Mutating a minibinder against the bacterial peroxiredoxin Bcp

The target was Bcp, a putative bacterial peroxiredoxin: MNKIKAGDKAPIFNAKNQDNKDISLYSFGNKTIILYFYPKDMTKGCTIENKEFSELIKEFDILDAVIIGISPDSIESHKKFITKENLKQMLISDSTKEIANSYGVWVEKSMYGRKYMGILRSTFIIKDGIIKEAFYNVKSSGHAEKILNMLKNF

The starting design was a 67-residue minibinder: HNVPPELYPAYRRYLERDLRMFQSHQRMLKRAAKTAGGGRQLDLEDAIGELSHLIRSTREALRALAQ

The two are predicted to dock like this:
Amino acid sequence: MNKIKAGDKAPIFNAKNQDNKDISLYSFGNKTIILYFYPKDMTKGCTIENKEFSELIKEFDILDAVIIGISPDSIESHKKFITKENLKQMLISDSTKEIANSYGVWVEKSMYGRKYMGILRSTFIIKDGIIKEAFYNVKSSGHAEKILNMLKNF
Amino acid sequence: HNVPPELYPAYRRYLERDLRMFQSHQRMLKRAAKTAGGGRQLDLEDAIGELSHLIRSTREALRALAQ
Repeated sequence: MNKIKAGDKAPIFNAKNQDNKDISLYSFGNKTIILYFYPKDMTKGCTIENKEFSELIKEFDILDAVIIGISPDSIESHKKFITKENLKQMLISDSTKEIANSYGVWVEKSMYGRKYMGILRSTFIIKDGIIKEAFYNVKSSGHAEKILNMLKNF
Repeated sequence: HNVPPELYPAYRRYLERDLRMFQSHQRMLKRAAKTAGGGRQLDLEDAIGELSHLIRSTREALRALAQ
């Protein structure tokens, strides 16, 4: 199965955000969507990534970009995470992993000789329903700024 | 959830096996995280969290079969 790449049609998604509102790929008009997949609310690495996106949200807004985080956590978990860390971006719930699977980021991982299914930390830049860039296996620290700098050079 | 009732005992045993495997793996990673540092600790904590997702979903499936 080939990975999603620039030029591909973005897989359609529908999910509920932290306020139990329905969010789809097409909820944002012609804005650029920064959709980032992360494993789990409240872990140190995921907290770093989410806070760094939150800290840059106004710079993304100036570039007409919407930041959307996605993980298998519940909407209730997302609400608690947003409140605890004062996050400014939207988080959507993918408890079935259907969205992660359609984006090819629900993958087999191996840790200490044992295997389990999990989320490959990744980011997709989407505009007009088309993948503009796809980033796989990203690091939690420094990633949001790299995305912002990429977007500035579009 | 859409499993025929006559298959519930076999499906229950399958889920109980998976639950034990996920819990055992999570205990191993928690022990490793006590002495890990830097990026390895972050990766271990993410994996521990992901195993919590799998444990929770497996428990929910078991509760559904008990209805």

One side of the target site offered the largely nonpolar Met111, Tyr112 and Tyr116, with Arg114 alongside. The other, around Pro39, was rich in positive charge from Lys40, Lys44, Lys109 and Arg121. The binder's first helix lay against the nonpolar patch, while its second reached both areas.

None of these binders was made or tested, so all structures and outcomes are computed. Each step mutated the best binder so far, called the parent.

Step 1 changed serine 24 to glutamine, leucine 29 to methionine and histidine 53 to aspartate. On the first helix, the serine had hydrogen-bonded to the target's Arg114 and the leucine had touched Met111 and Tyr112. On the second, the histidine had bonded to Pro39's backbone and touched Lys40, Pro72 and Asp73. Given these mutations, the binder was predicted to bind worse. Its Gln24 found no steady partner, Met29 kept only Met111, and Asp53 formed a salt bridge with Lys40 while sitting near the negative Asp73. The first-helix losses may have outweighed the new bridge.

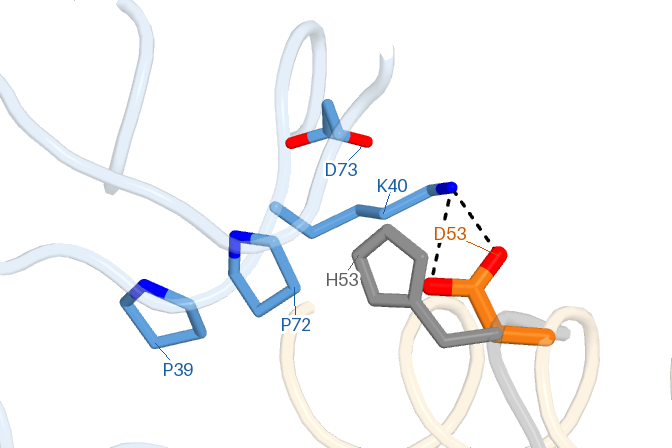
Histidine 53 to aspartate near Pro39, Lys40, Pro72 and Asp73, with the old side chain gray, the new one orange and target residues blue. Here and below, any dashes link polar atoms that lie close in one sampled model; some don't hold up in repeat predictions, and the text doesn't count them.

Step 2 changed leucine 29 to asparagine and leucine 44 to valine. Both leucines, one from each helix, had rested on the target's Met111 and Tyr112. In the prediction, this variant performed far worse than the parent and could not be placed reliably. A polar residue and a shorter one probably covered that greasy patch poorly.

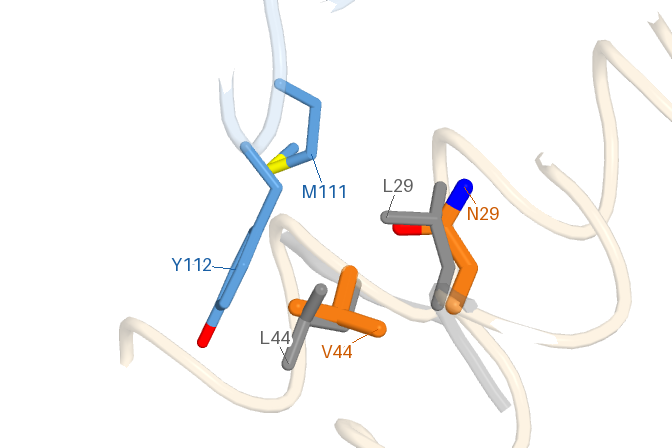
Leucine 29 to asparagine and leucine 44 to valine, laid onto the parent's pose beside target Met111 and Tyr112.

Step 3 changed leucine 44 to isoleucine, at the target's Met111 and Tyr112, and histidine 53 to aspartate, by Pro39 and Lys40. This sequence was predicted to bind more tightly and became the parent. The binder's Ile44 kept both partners, and Asp53 again paired with Lys40 near Asp73. Neither mutation was tried alone, but the result suggested that step 1 had suffered from its first-helix changes.

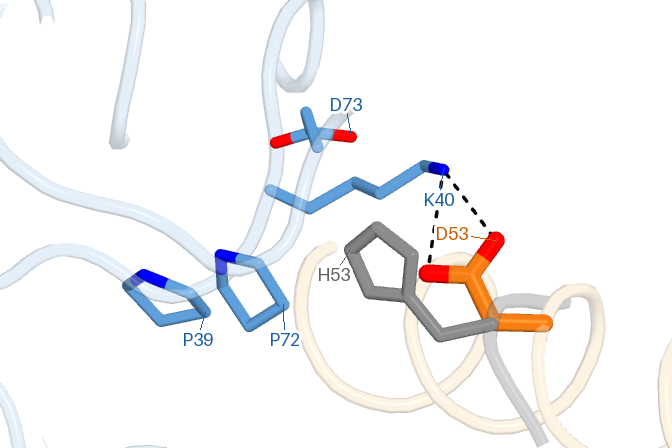
Histidine 53 to aspartate beside target Pro39, Lys40, Pro72 and Asp73.

Step 4 changed serine 24 to tryptophan, glutamate 50 to tyrosine and leucine 54 to alanine. The serine had only grazed the target's Arg114, and the leucine had touched Tyr116. The glutamate had lain against Pro39, Tyr116 and Gly118, forming a salt bridge with Lys109 and a hydrogen bond to Ile119's backbone. Predicted affinity went down sharply, with no dependable pose. Losing the well-connected acid was one plausible cause.

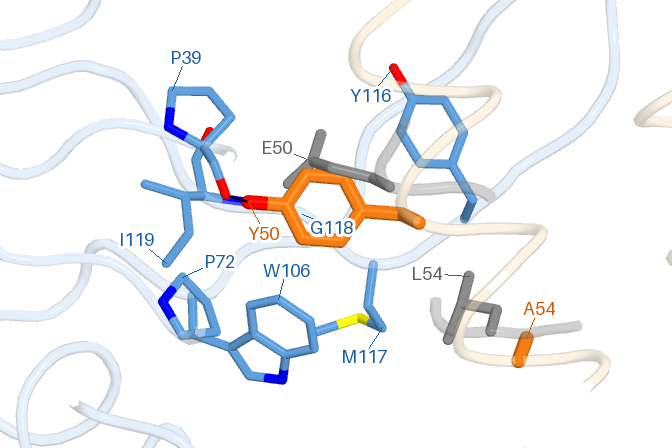
Glutamate 50 to tyrosine and leucine 54 to alanine near target Pro39, Trp106, Tyr116 and Ile119.

Step 5 changed methionine 21 to tryptophan, isoleucine 44 to phenylalanine and glutamate 45 to asparagine. The isoleucine had sat on the target's Met111 and Tyr112, while the methionine had brushed Arg114 and the glutamate Thr43 and Lys44. The combination was likely a major setback. No clear binding arrangement emerged, perhaps because the aromatic rings needed too much room.

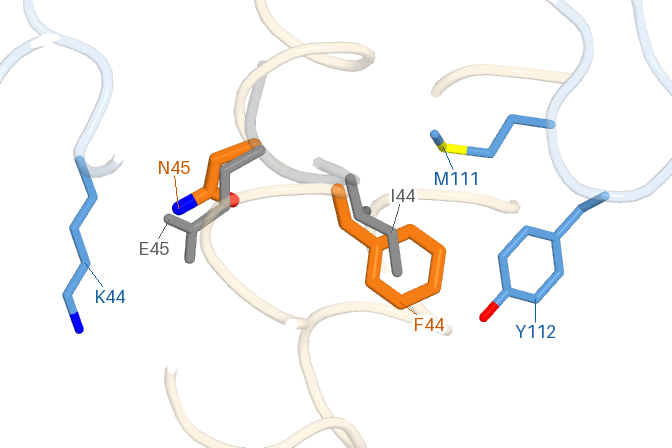
Glutamate 45 to asparagine and isoleucine 44 to phenylalanine, laid onto the parent's pose near target Lys44, Met111 and Tyr112.

Step 6 changed serine 24 to aspartate, alanine 32 to serine and glutamate 50 to tyrosine. The serine had skimmed the target's Arg114, the alanine had touched Tyr112, and the glutamate had held Lys109 and Ile119. The modelled complex was far less stable and its geometry uncertain. As in step 4, suspicion fell on the tyrosine, which lacked the charge for a salt bridge.

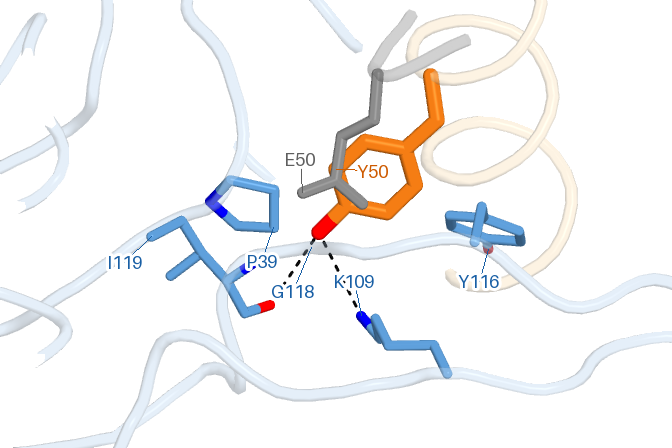
Glutamate 50 to tyrosine near target Lys109, Tyr116 and Ile119.

Step 7 changed methionine 28 to glutamate and leucine 42 to valine. The methionine had leaned on the target's Tyr112 and Arg114, the leucine on Lys44 and Gly45. With these changes, the binder was expected to bind far worse. Its Glu28 formed a salt bridge with Arg114, but Val42 hardly reached Gly45 and Ser140. The new charge pair apparently could not repay the lost packing.

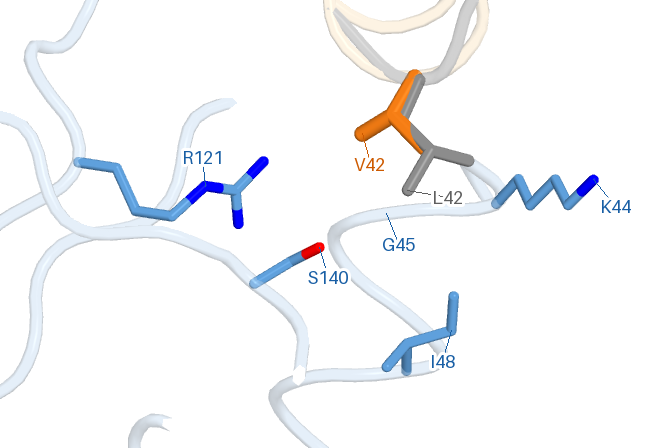
Leucine 42 to valine near target Lys44, Gly45 and Ser140.

Step 8 changed leucine 42 to tyrosine, at the target's Lys44 and Gly45, and glutamate 50 to asparagine, at Lys109 and Ile119. The variant's computed performance fell far below the parent's, and its placement was unresolved. A neutral amide was probably a poor partner for Lys109, though the bulky tyrosine may also have mattered.

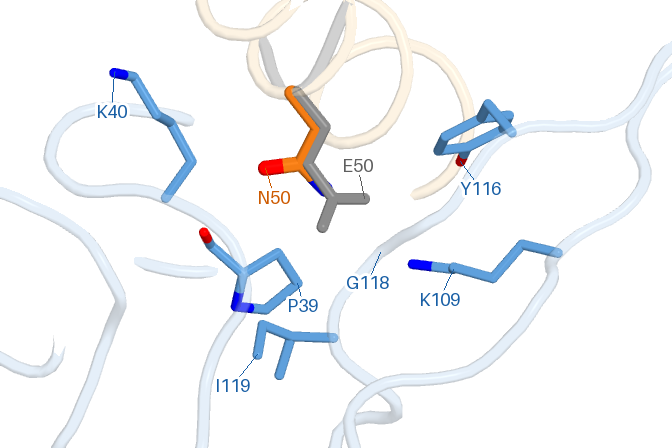
Glutamate 50 to asparagine, laid onto the parent's pose near target Lys109, Tyr116 and Ile119.

Step 9 changed isoleucine 44 to phenylalanine, glycine 49 to valine and leucine 51 to isoleucine. The old isoleucine had touched the target's Met111 and Tyr112, the glycine had just reached Lys40, and the leucine had met Tyr116. This sequence was predicted to bind much more loosely, in a different pose. The binder's Phe44 had no steady contact, Val49 met Pro39 and Thr43, and Ile51 met Met111. Added bulk may have displaced the second helix.

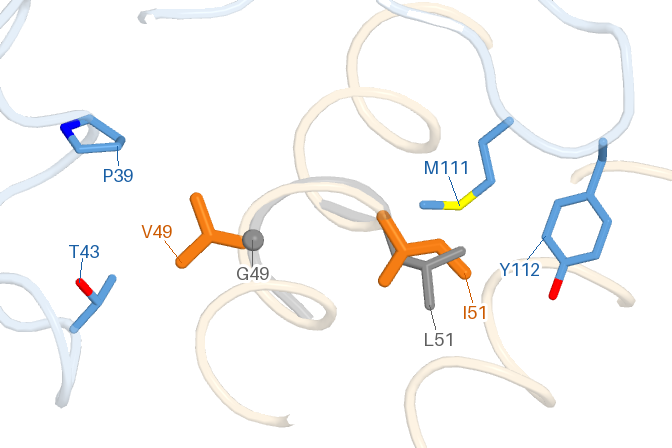
Glycine 49 to valine and leucine 51 to isoleucine near target Pro39, Thr43 and Met111, with the parent laid onto the variant's pose.

Step 10 changed glutamate 50 to glycine and aspartate 53 to proline. These acids had paired with the target's Lys109 and Lys40, respectively. Computed affinity dropped steeply, leaving no trustworthy structure. Two charges were gone, and both replacements tend to destabilize helices, so either effect could have contributed.

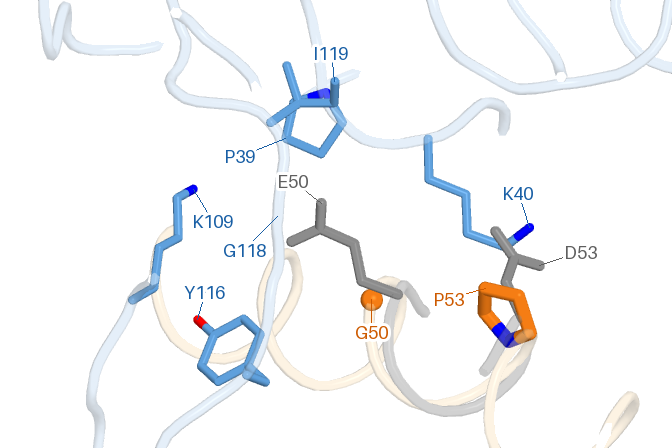
Glutamate 50 to glycine and aspartate 53 to proline near target Pro39, Lys40 and Lys109.

Step 11 changed histidine 25 to phenylalanine, glutamate 45 to aspartate and glutamate 50 to aspartate. The histidine had hydrogen-bonded to the target's Met111 backbone and touched Arg114 and Tyr116. The binder's Glu45 had grazed Thr43 and Lys44, while Glu50 had held Lys109 and Ile119. The set was a predicted improvement and became the parent.

The binder's Phe25 lay against Met111, Arg114 and Tyr116, and Asp45 bonded to Lys44's backbone. Asp50 kept the links to Lys109 and Ile119. Nearby, Ser52 gained contact with the target's Lys40, and Asp53 now touched Pro72 and paired with Lys97, although the binder's Met28, Leu42 and Asp46 gave up some contacts. The nonpolar ring plausibly suited the patch, and shorter acids may have seated the helix better, but no single mutation could be credited.

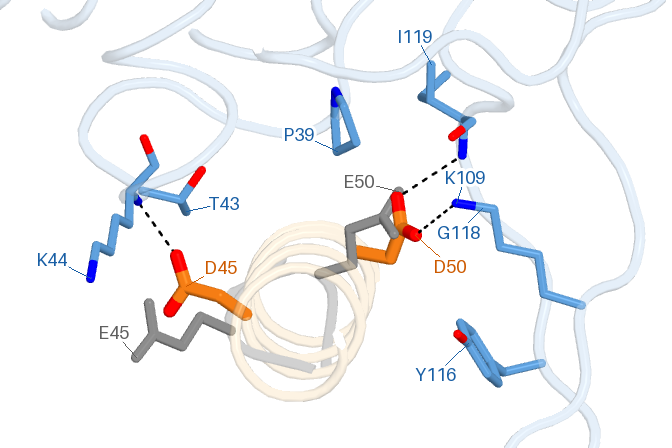
Glutamate 50 to aspartate and glutamate 45 to aspartate near target Lys44, Lys109 and Ile119.

Step 12 changed alanine 47 to leucine and aspartate 50 to methionine. The alanine had touched the target's Met111 and Tyr116, and the aspartate had held Lys109 and Ile119. Afterward, the predicted complex was much less stable. The binder's Leu47 kept the same partners, whereas Met50 touched only Lys40. Losing the acid's polar bonds seemed the likeliest cause.

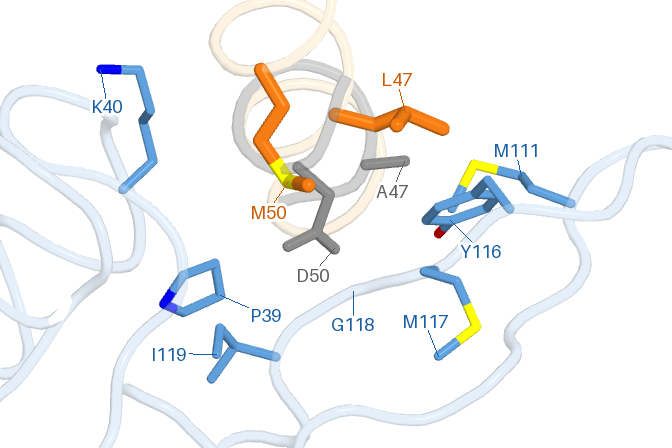
Aspartate 50 to methionine and alanine 47 to leucine near target Lys40, Met111 and Tyr116.

Step 13 changed phenylalanine 25 to aspartate and leucine 42 to aspartate. The ring had covered the target's Met111, Arg114 and Tyr116, and the leucine had touched Lys44. Given these acids, the binder was predicted to bind far worse. Its Asp25 paired with Arg114 and Asp42 hydrogen-bonded to Ser140, but packing against Met111 and Tyr116 shrank. As in step 7, polar bonds seemed a poor trade for nonpolar contact.

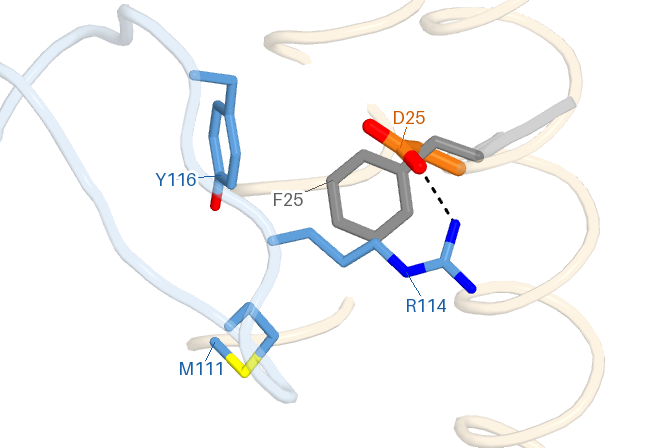
Phenylalanine 25 to aspartate beside target Met111, Arg114 and Tyr116.

Step 14 changed aspartate 46 to valine and aspartate 50 to leucine. The two had formed salt bridges with the target's Arg121 and Lys109, respectively. In the model, the variant did far worse than the parent. The binder's Val46 touched Pro39 and Thr43, and Leu50 touched Lys40 and Tyr116. Here packing apparently could not substitute for charge pairing.

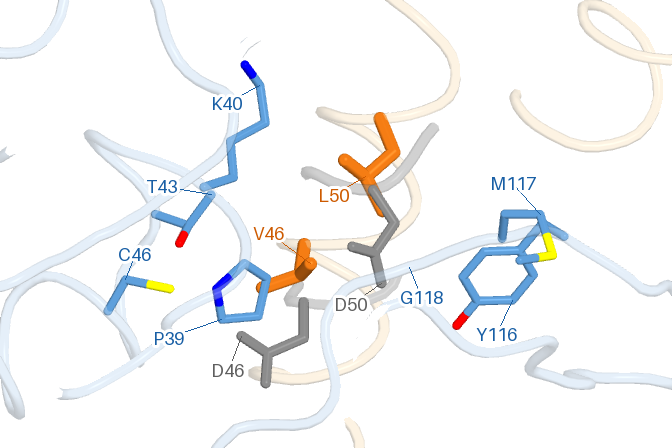
Aspartate 50 to leucine and aspartate 46 to valine near target Pro39, Lys40, Thr43 and Tyr116.

Step 15 changed phenylalanine 25 to glutamate and isoleucine 44 to methionine. Both had pressed on the patch around the target's Met111. This sequence was expected to bind far more loosely and had no convincing pose. Echoing step 13, an acid probably suited the ring's position badly, though the flexible methionine may have shared the blame.

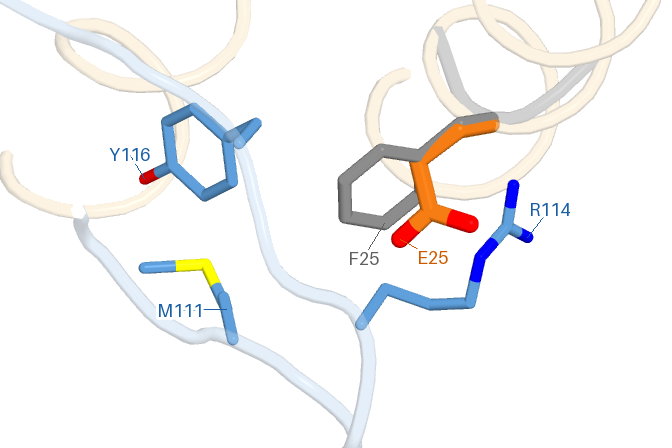
Phenylalanine 25 to glutamate, laid onto the parent's pose beside target Met111, Arg114 and Tyr116.

Step 16 changed alanine 32 to isoleucine and leucine 54 to phenylalanine. The alanine had touched the target's Tyr112, and the leucine, in this parent, Trp106 and Met117. Modelled affinity fell a long way. Crowding was possible, but there were no reliable contacts to explain the result.

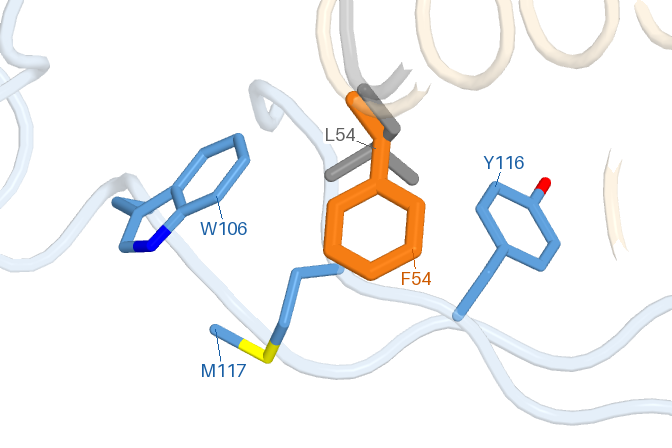
Leucine 54 to phenylalanine, laid onto the parent's pose near target Trp106, Tyr116 and Met117.

Step 17 changed leucine 29 to alanine, aspartate 50 to glutamate and aspartate 53 to leucine. The old leucine had covered the target's Met111 and Tyr112, while the acids had paired with Lys109 and Lys97. This was likely a large setback. The binder's Ala29 made only a backbone hydrogen bond to Tyr112, Glu50 retained Lys109 and Ile119, and Leu53 touched Lys40 and Pro72. Despite some new first-helix contacts, the lost leucine packing and Lys97 bridge may have been too costly.

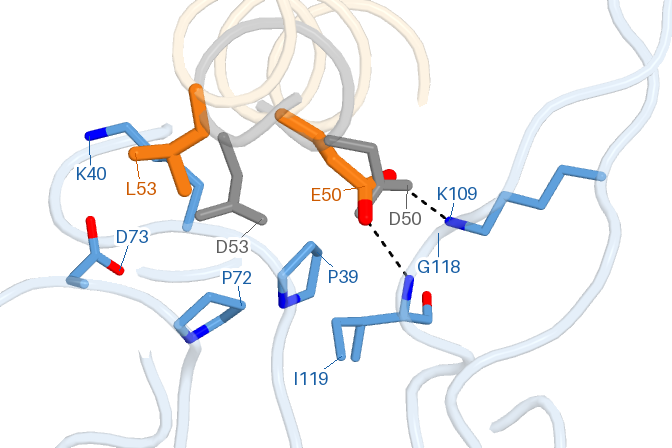
Aspartate 50 to glutamate and aspartate 53 to leucine near target Lys40, Pro72, Lys109 and Ile119.

The best design overall came from step 11: HNVPPELYPAYRRYLERDLRMFQSFQRMLKRAAKTAGGGRQLDIDDAIGDLSDLIRSTREALRALAQ

It carried Ile44 and Asp53 from step 3, plus Phe25, Asp45 and Asp50. It was predicted to bind far better than the start, with a confidently modelled interface.

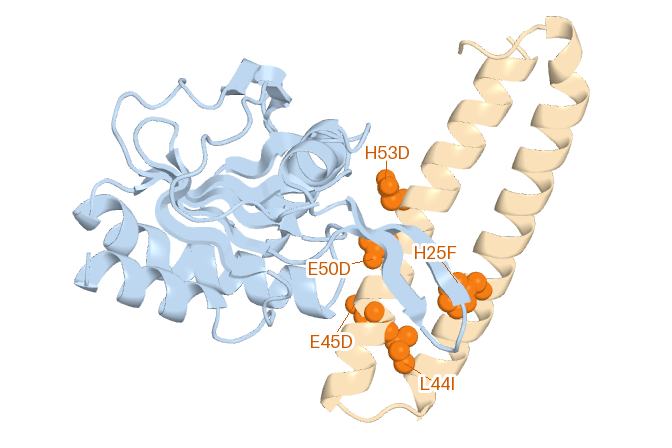
The final complex, with the target pale blue, the binder pale orange and side chains that differ from the start as orange spheres.

The predictions favored a binder with two kinds of surface. Over the target's Met111, Tyr112 and Tyr116, they favored nonpolar side chains: Phe25, Met28, Leu29 and Ile44, with small alanines at 32 and 47. Binder leucines at 42 and 54 extended that packing to Lys44 at one end and Trp106 and Met117 at the other. Along the second helix, they favored acids, with Asp46, Asp50 and Asp53 facing the target's Arg121, Lys109 and Lys97, and Asp45 reaching Lys44's backbone.

Because mutations came in groups, these preferences remained inferences. The most consistent was for an acid at binder position 50, since every variant without one fared far worse. The predictions also argued against acids at 25, 28 or 42, smaller residues at 29, phenylalanine at 44, extra bulk at 32 and 54 together, and helix breakers within the interface.